# Antibody design against ferrous iron transport protein A

The target is ferrous iron transport protein A (FeoA) from Euryarchaeota. Its site combines one face of a helix with a neighbouring strand and loops.

Target sequence: MFPLAFVGEGKRVILKYFAGGHGIFRKLVDMGLNPGSEIFVVRNQMAGPLIISVKGGQIALGRGIAMKIYVEVKE

Starting antibody Fv: VH: EVKLLESGGGLVKPGGSLKLSCTASGISVDDNIMSWVRQIPEKRLEWVASIYPNGDIYYPDSVAGRFTISRDNVRNILYLQMSSLRSEDTALYYCARGFSFDYWGQGTLVTVSS VL: DIVMTQAAFSNPVTLGTSASISCRSTKSLVTSSGVILLYWYLQKPGQSPQLLIYQGSKLASGVPNRFSSSGSGTDFTLRISRVEAEDVGVYYCAQKYDDPTTFGGGTKLEIK

Predicted complex (target, then binder):
Amino acid sequence: MFPLAFVGEGKRVILKYFAGGHGIFRKLVDMGLNPGSEIFVVRNQMAGPLIISVKGGQIALGRGIAMKIYVEVKE
Amino acid sequence: EVKLLESGGGLVKPGGSLKLSCTASGISVDDNIMSWVRQIPEKRLEWVASIYPNGDIYYPDSVAGRFTISRDNVRNILYLQMSSLRSEDTALYYCARGFSFDYWGQGTLVTVSS
Amino acid sequence: DIVMTQAAFSNPVTLGTSASISCRSTKSLVTSSGVILLYWYLQKPGQSPQLLIYQGSKLASGVPNRFSSSGSGTDFTLRISRVEAEDVGVYYCAQKYDDPTTFGGGTKLEIK
């Protein structure tokens, strides 16, 4: 498991857990992210926000929050 | 199937120390959020420690500085090292898995009495 | 810390009828998107707690759908339809909205 912030473009990953306190957890569930969510990384230039796809909707995600989301790569 | 088994409870004097163990099977303690939750006999539940897969550790103020959560990933054991014990630490101590506490052990009783 | 409040006893119920258990929090448990960070646990006599409901209304694995939870803001209700003898025990609500996680004092379900 490793942070979502480091996942390359075009990869599919499964969200495993959130790091941080309950306040971070609230922000992530507000974006529709839970353990078991499948995430497709649409854009990651390794600087600035990520663009991810969740249930067919796209979300702009700050790198600070993407460092708190731990995933496993699906191939 | 997931099984969690606590041990190491007993009678200890105030100011004393005790180390609890939780042996896990069916899951790996380093791949799951693992927590200790205590129950004052026949009363309320209180969360007392969590360790996350990345190694982040959290405690409430009531035990911070006195309790240390740790794990042995080879033996698949979760620990709670308790020190400077007080009478209000008397409780049944459970280990629990996940953010939602979806699996619990049977508990081990800690009695702090003068 | 968020305080969770429950009555110590439910109204006694006849087997096969419905029961309701109330829980109240000192702060809203509803996120800006409407997710409720309320959890329910059952502790049967002589057993450890078990998760029944997470995130306001989602059933834990293996929990029958005669269990449900509803509520808003700071007031929440666990409903058990067709109460069975195995449902006897103490029901705890808990919040995971703010650190630390806190539990209600538990409500004992009585059958008569």

Antibody residues are marked HC (heavy chain) or LC (light chain) and numbered sequentially along each chain; unmarked residues belong to the target. The target's helix presents His22, Phe25, Arg26, Val29 and Asp30, and its strand offers Tyr17 and Phe18. All structures and binding outcomes here are computed predictions, with no measured affinities behind them.

## 1. HC p.Pro53Asn

Predicted affinity falls sharply from the starting design with HC p.Pro53Asn. The original CDR-H2 proline rests against Met1 and Tyr17, whereas the mutant cannot be placed reliably on the target. A more flexible, polar asparagine may sacrifice both loop shape and nonpolar contact, and proline stays.

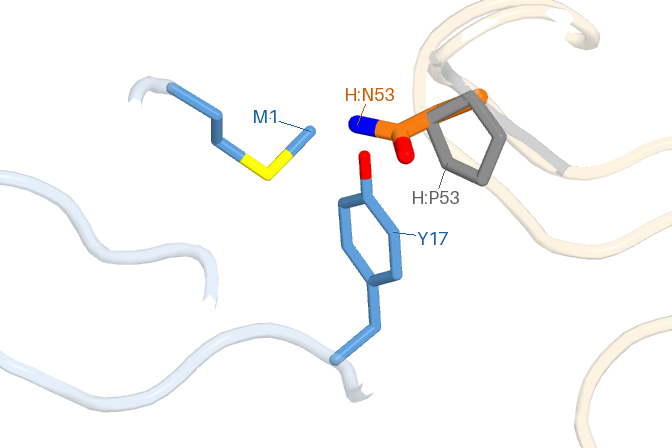
HC p.Pro53Asn is overlaid on the earlier pose, with the old side chain gray, the new one orange, and target Met1 and Tyr17 blue. These views use one predicted model apiece and draw its polar contacts as dashes; only those that persist from model to model count as bonds in the text.

## 2. HC p.Asn54His + LC p.Leu37Phe + LC p.Tyr97Leu

The design with HC p.Asn54His + LC p.Leu37Phe + LC p.Tyr97Leu scores far below the start. Originally, HC Asn54 meets Tyr17 and Tyr70, LC Leu37 lies against Phe25 and Arg26, and LC Tyr97 holds Arg26 through packing and a backbone hydrogen bond. No dependable complex emerges, so blame cannot be assigned, and all three mutations are dropped.

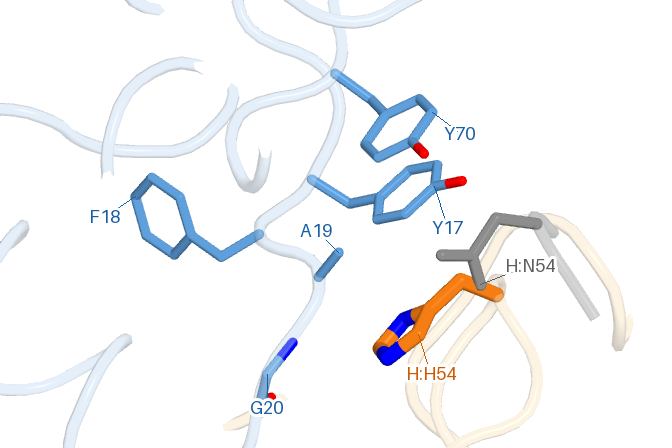
HC p.Asn54His is shown with target Tyr17, Phe18, Ala19, Gly20 and Tyr70.

## 3. LC p.Thr101Asp

LC p.Thr101Asp leaves predicted affinity essentially unchanged. Both threonine and aspartate hydrogen-bond to His22 from CDR-L3, suggesting that a polar oxygen suffices and charge adds little. Elsewhere, HC Phe99 gains contact with Phe18 while LC Lys96 loses His22. Threonine is retained.

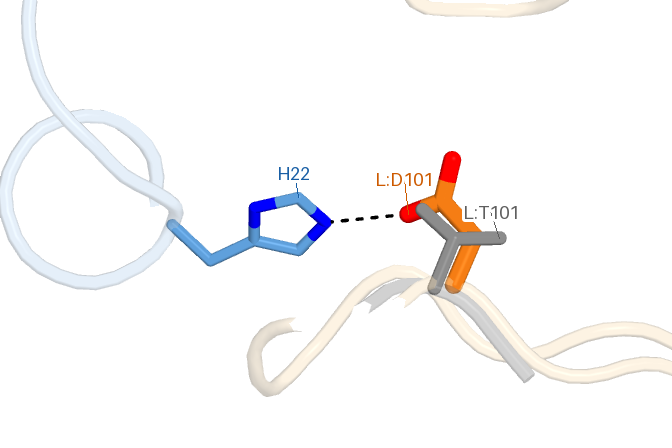
LC p.Thr101Asp is shown beside target His22.

## 4. HC p.Asn54Glu + LC p.Lys96Arg + LC p.Asp98Glu

With HC p.Asn54Glu + LC p.Lys96Arg + LC p.Asp98Glu, predicted affinity decreases steeply. In the starting design, HC Asn54 bonds to Tyr17, LC Lys96 touches His22, and LC Asp98 forms a salt bridge with Arg26. Every replacement is larger, so crowding is plausible, but the uncertain binding geometry cannot confirm it. None is kept.

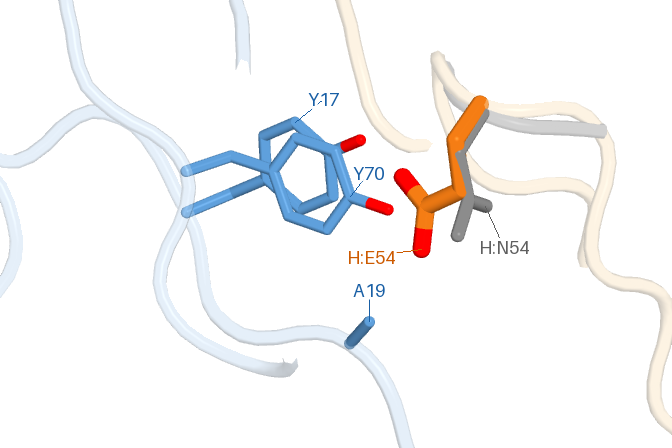
HC p.Asn54Glu is superimposed on the earlier pose near target Tyr17, Ala19 and Tyr70.

## 5. HC p.Asn54Asp

On its own, HC p.Asn54Asp greatly underperforms the start in silico. The aspartate keeps the Tyr70 contact but loses the backbone hydrogen bond to Tyr17, and both it and HC Asp56 form salt bridges with Lys68. These charge pairs apparently cannot replace the attachment to the strand, perhaps because charged groups are costly to remove from water. Asparagine remains.

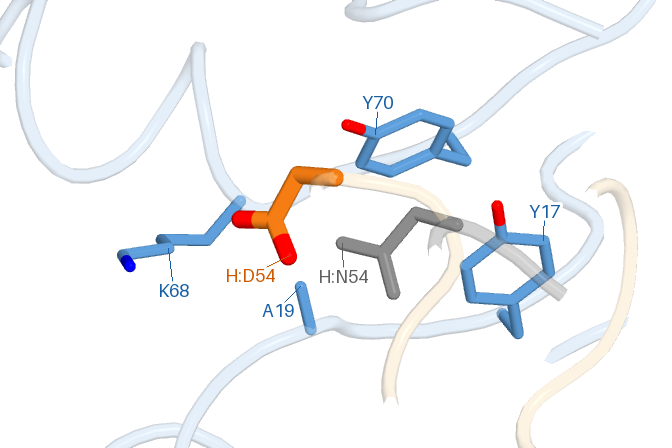
HC p.Asn54Asp appears with target Tyr17, Ala19, Lys68 and Tyr70.

## 6. LC p.Ser33Ala + LC p.Leu37Ile + LC p.Lys96Ile

Predicted affinity rises with LC p.Ser33Ala + LC p.Leu37Ile + LC p.Lys96Ile, making this the best design so far. In CDR-L1, LC Ala33 still touches Asp30 but gives up serine's hydrogen bonds, while LC Ile37 keeps Phe25 and trades Arg26 for Val29. In CDR-L3, LC Ile96 meets Phe25 where lysine met His22.

Other contacts shift too: HC Ile33 reaches Phe18 and HC Tyr52 bonds to the Gly20 backbone, while CDR-H2 loses contacts with Met1 and Tyr70. Branched nonpolar side chains probably suit the hydrophobic patch of Phe25 and Val29, although no mutation can be credited individually. All three carry forward.

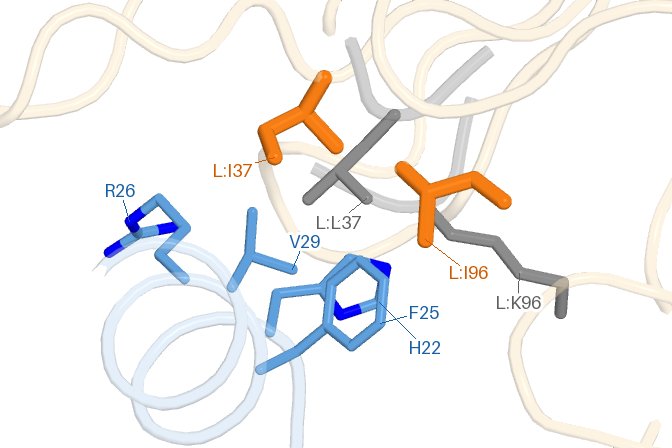
LC p.Leu37Ile + LC p.Lys96Ile are shown with target His22, Phe25, Arg26 and Val29.

## 7. HC p.Pro53Met

HC p.Pro53Met scores far below design 6 and is discarded. Proline sits against Tyr17, but the methionine variant has no reliable placement. Since polar and nonpolar replacements both fare poorly, proline's compact ring and backbone restraint seem more important than hydrophobicity alone.

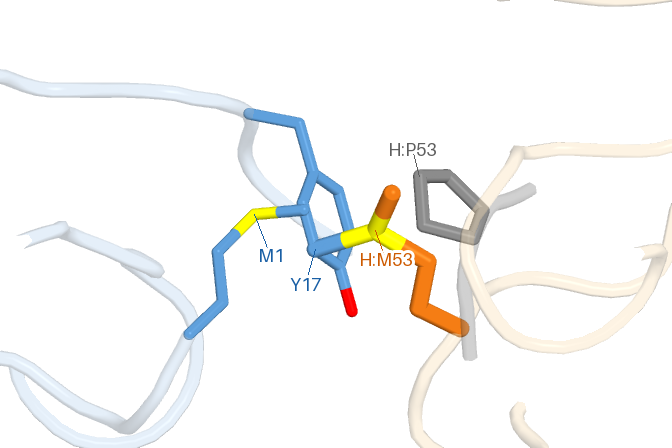
HC p.Pro53Met is drawn with target Met1 and Tyr17.

## 8. HC p.Asp31Leu + HC p.Phe99Thr + LC p.Ala33His

Combining HC p.Asp31Leu + HC p.Phe99Thr + LC p.Ala33His makes predicted affinity fall sharply. HC Leu31 touches Met1 as aspartate did, and LC His33 restores hydrogen bonds to Asp30. In CDR-H3, however, HC Phe99 nestles among Phe18, Gly21, His22 and Phe25, whereas threonine makes no lasting contact. Losing the ring that spans strand and helix is the likeliest cause, though it is not isolated. Design 6 stands.

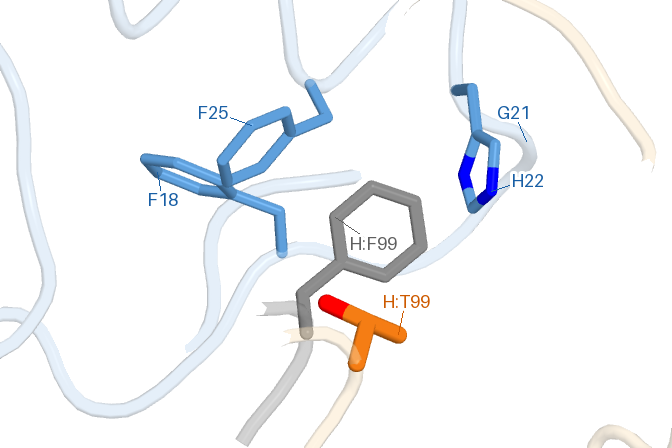
HC p.Phe99Thr is shown with target Phe18, Gly21, His22 and Phe25.

## 9. LC p.Ile36Ser

LC p.Ile36Ser outperforms design 6 in silico and is carried forward in the best design so far. Neither residue at this CDR-L1 position makes sustained contact with the target, so the contacts do not explain the gain. An indirect effect on the loop, next to LC Ile37, is possible.

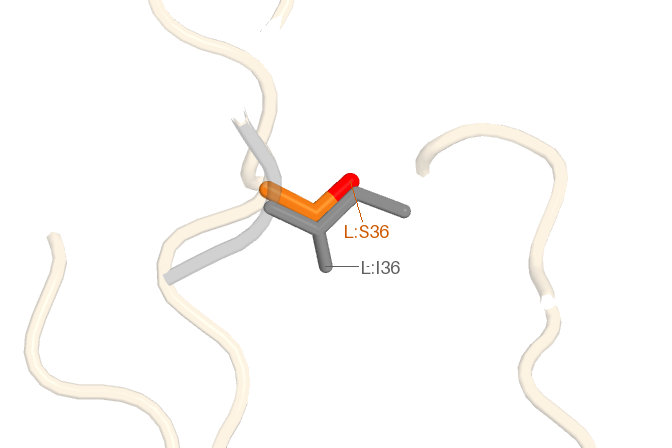
LC p.Ile36Ser is shown with no target residue near enough to draw.

## 10. HC p.Phe99Asp + LC p.Ile96Phe + LC p.Asp98Thr

Predicted affinity decreases greatly from design 9 with HC p.Phe99Asp + LC p.Ile96Phe + LC p.Asp98Thr. HC Phe99 and LC Ile96 both lean on Phe25, so the mutations introduce charge and bulk beside a nonpolar surface, while also removing an acidic partner of Arg26. Any of these could contribute, and the new arrangement is too uncertain to interpret. The set is dropped.

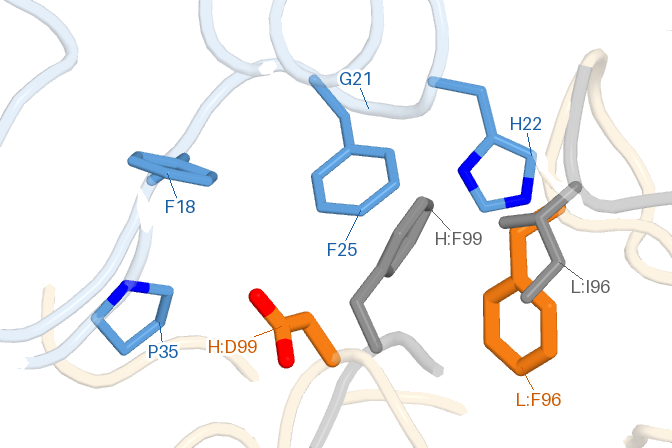
HC p.Phe99Asp + LC p.Ile96Phe appear with target Phe18, Gly21, His22, Phe25 and Pro35.

## 11. LC p.Ser32Gly

LC p.Ser32Gly scores about level with design 9. Serine's hydrogen bond to Asp30 gives way to a glancing contact, but neighbouring LC Ala33 gains a backbone hydrogen bond to the same residue, which may compensate. Serine stays.

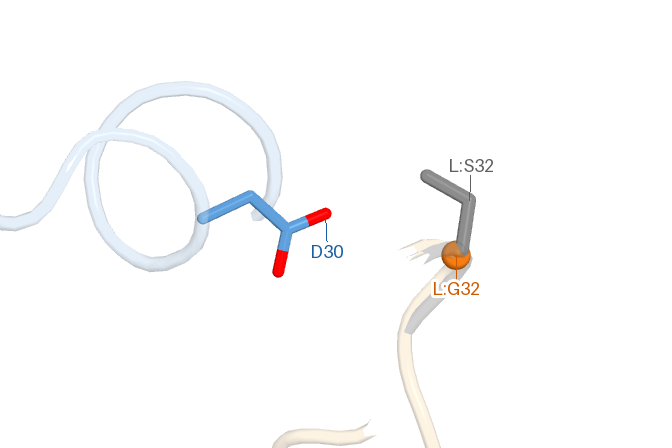
LC p.Ser32Gly is drawn beside target Asp30.

## 12. HC p.Pro53Glu + LC p.Tyr97Phe + LC p.Asp99Tyr

The combination HC p.Pro53Glu + LC p.Tyr97Phe + LC p.Asp99Tyr underperforms design 9 in silico by a wide margin and is not kept. The original residues contact Tyr17, Arg26 and His22, respectively; the mutant yields no trustworthy complex. Losing proline could suffice, given designs 1 and 7, so the effects of the LC mutations remain unknown.

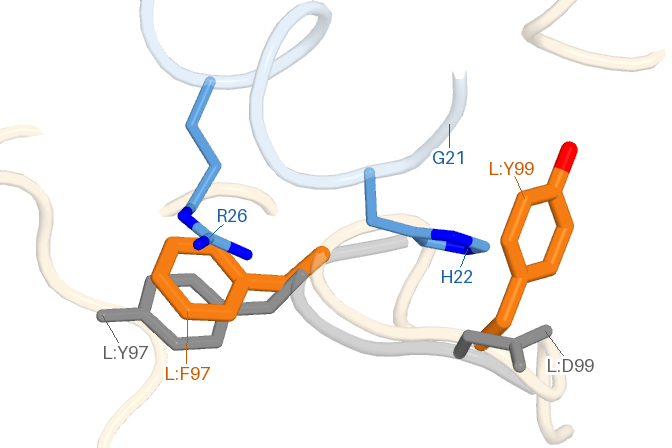
LC p.Tyr97Phe + LC p.Asp99Tyr are overlaid on the earlier pose with target Gly21, His22 and Arg26.

## 13. LC p.Ser32His

Predicted affinity holds steady with LC p.Ser32His, which is not adopted. Histidine only grazes Asp30 where serine hydrogen-bonds, and LC Ala33 again supplies a backbone bond. That both glycine and histidine are tolerated suggests little constraint on size here.

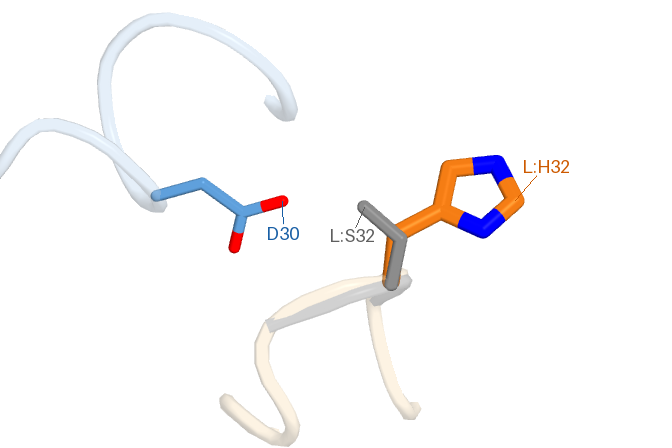
LC p.Ser32His is shown next to target Asp30.

## 14. LC p.Thr31Tyr

With LC p.Thr31Tyr, the design scores far below the best design so far. This CDR-L1 threonine fits against Arg26 and Asp30 and hydrogen-bonds to the latter. Tyrosine may be too large to do the same, though the mutant's position on the target is unresolved. Threonine remains.

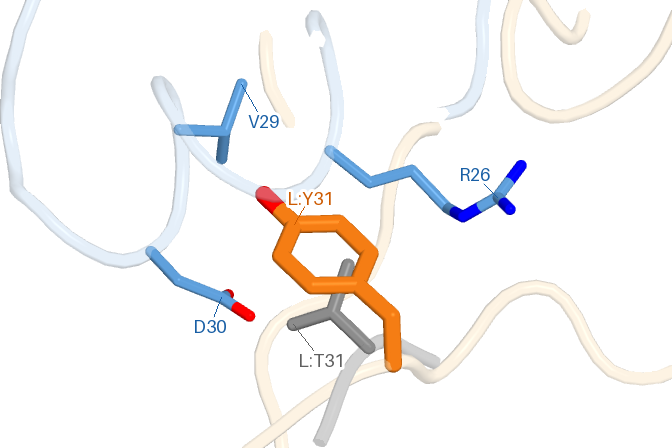
LC p.Thr31Tyr is superimposed on the earlier pose near target Arg26, Val29 and Asp30.

## 15. LC p.Asp98Thr

Predicted affinity falls with LC p.Asp98Thr alone. Aspartate makes a salt bridge with Arg26 and a backbone hydrogen bond to His22, while threonine merely brushes both. A new contact between LC Ile37 and Arg26 apparently does not compensate, and aspartate is retained. The loss is smaller than in design 10, suggesting that at least one of the other mutations there also hurts.

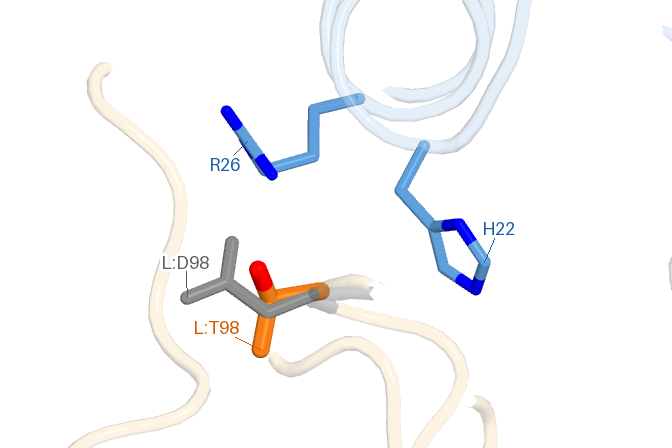
LC p.Asp98Thr appears with target His22 and Arg26.

## The resulting antibody

Design 9 is the overall best and scores far above the start in predicted affinity. It carries LC p.Ser33Ala + LC p.Ile36Ser + LC p.Leu37Ile + LC p.Lys96Ile, with HC unchanged.

Final sequence: VH: EVKLLESGGGLVKPGGSLKLSCTASGISVDDNIMSWVRQIPEKRLEWVASIYPNGDIYYPDSVAGRFTISRDNVRNILYLQMSSLRSEDTALYYCARGFSFDYWGQGTLVTVSS VL: DIVMTQAAFSNPVTLGTSASISCRSTKSLVTSAGVSILYWYLQKPGQSPQLLIYQGSKLASGVPNRFSSSGSGTDFTLRISRVEAEDVGVYYCAQIYDDPTTFGGGTKLEIK

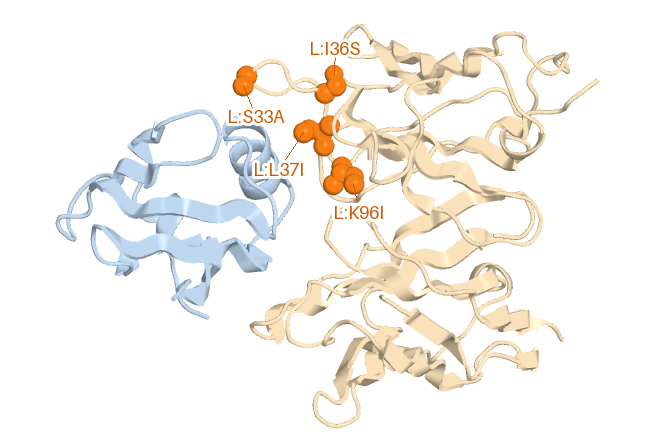
The whole final complex shows the target in pale blue, the antibody in pale orange, and side chains that differ from the start as orange spheres.

## What this target wants from a binder

The predictions favor a nonpolar centre: an aromatic ring at HC 99 reaching Phe18 and Phe25, and isoleucines at LC 37 and LC 96 against the helix. These preferences come from combined mutations, whereas serine at LC 36 helps on its own, without steady target contact.

Around that centre, they favor HC Pro53 and neutral HC Asn54 at Tyr17, an acidic LC Asp98 facing Arg26, and small, polar LC Thr31 at Asp30. HC Tyr52 also lines the strand and adjoining loop, but is untested. LC 32 accepts glycine or histidine, and LC 101 accepts aspartate, without predicted gain.

The modelled outcomes argue against replacing HC Pro53, putting an acid at HC 54, making HC 99 small or charged, placing a bulky ring at LC 31, or removing the charge at LC 98. Added hydrogen bonds and salt bridges do not raise predicted affinity in designs that lose these anchors.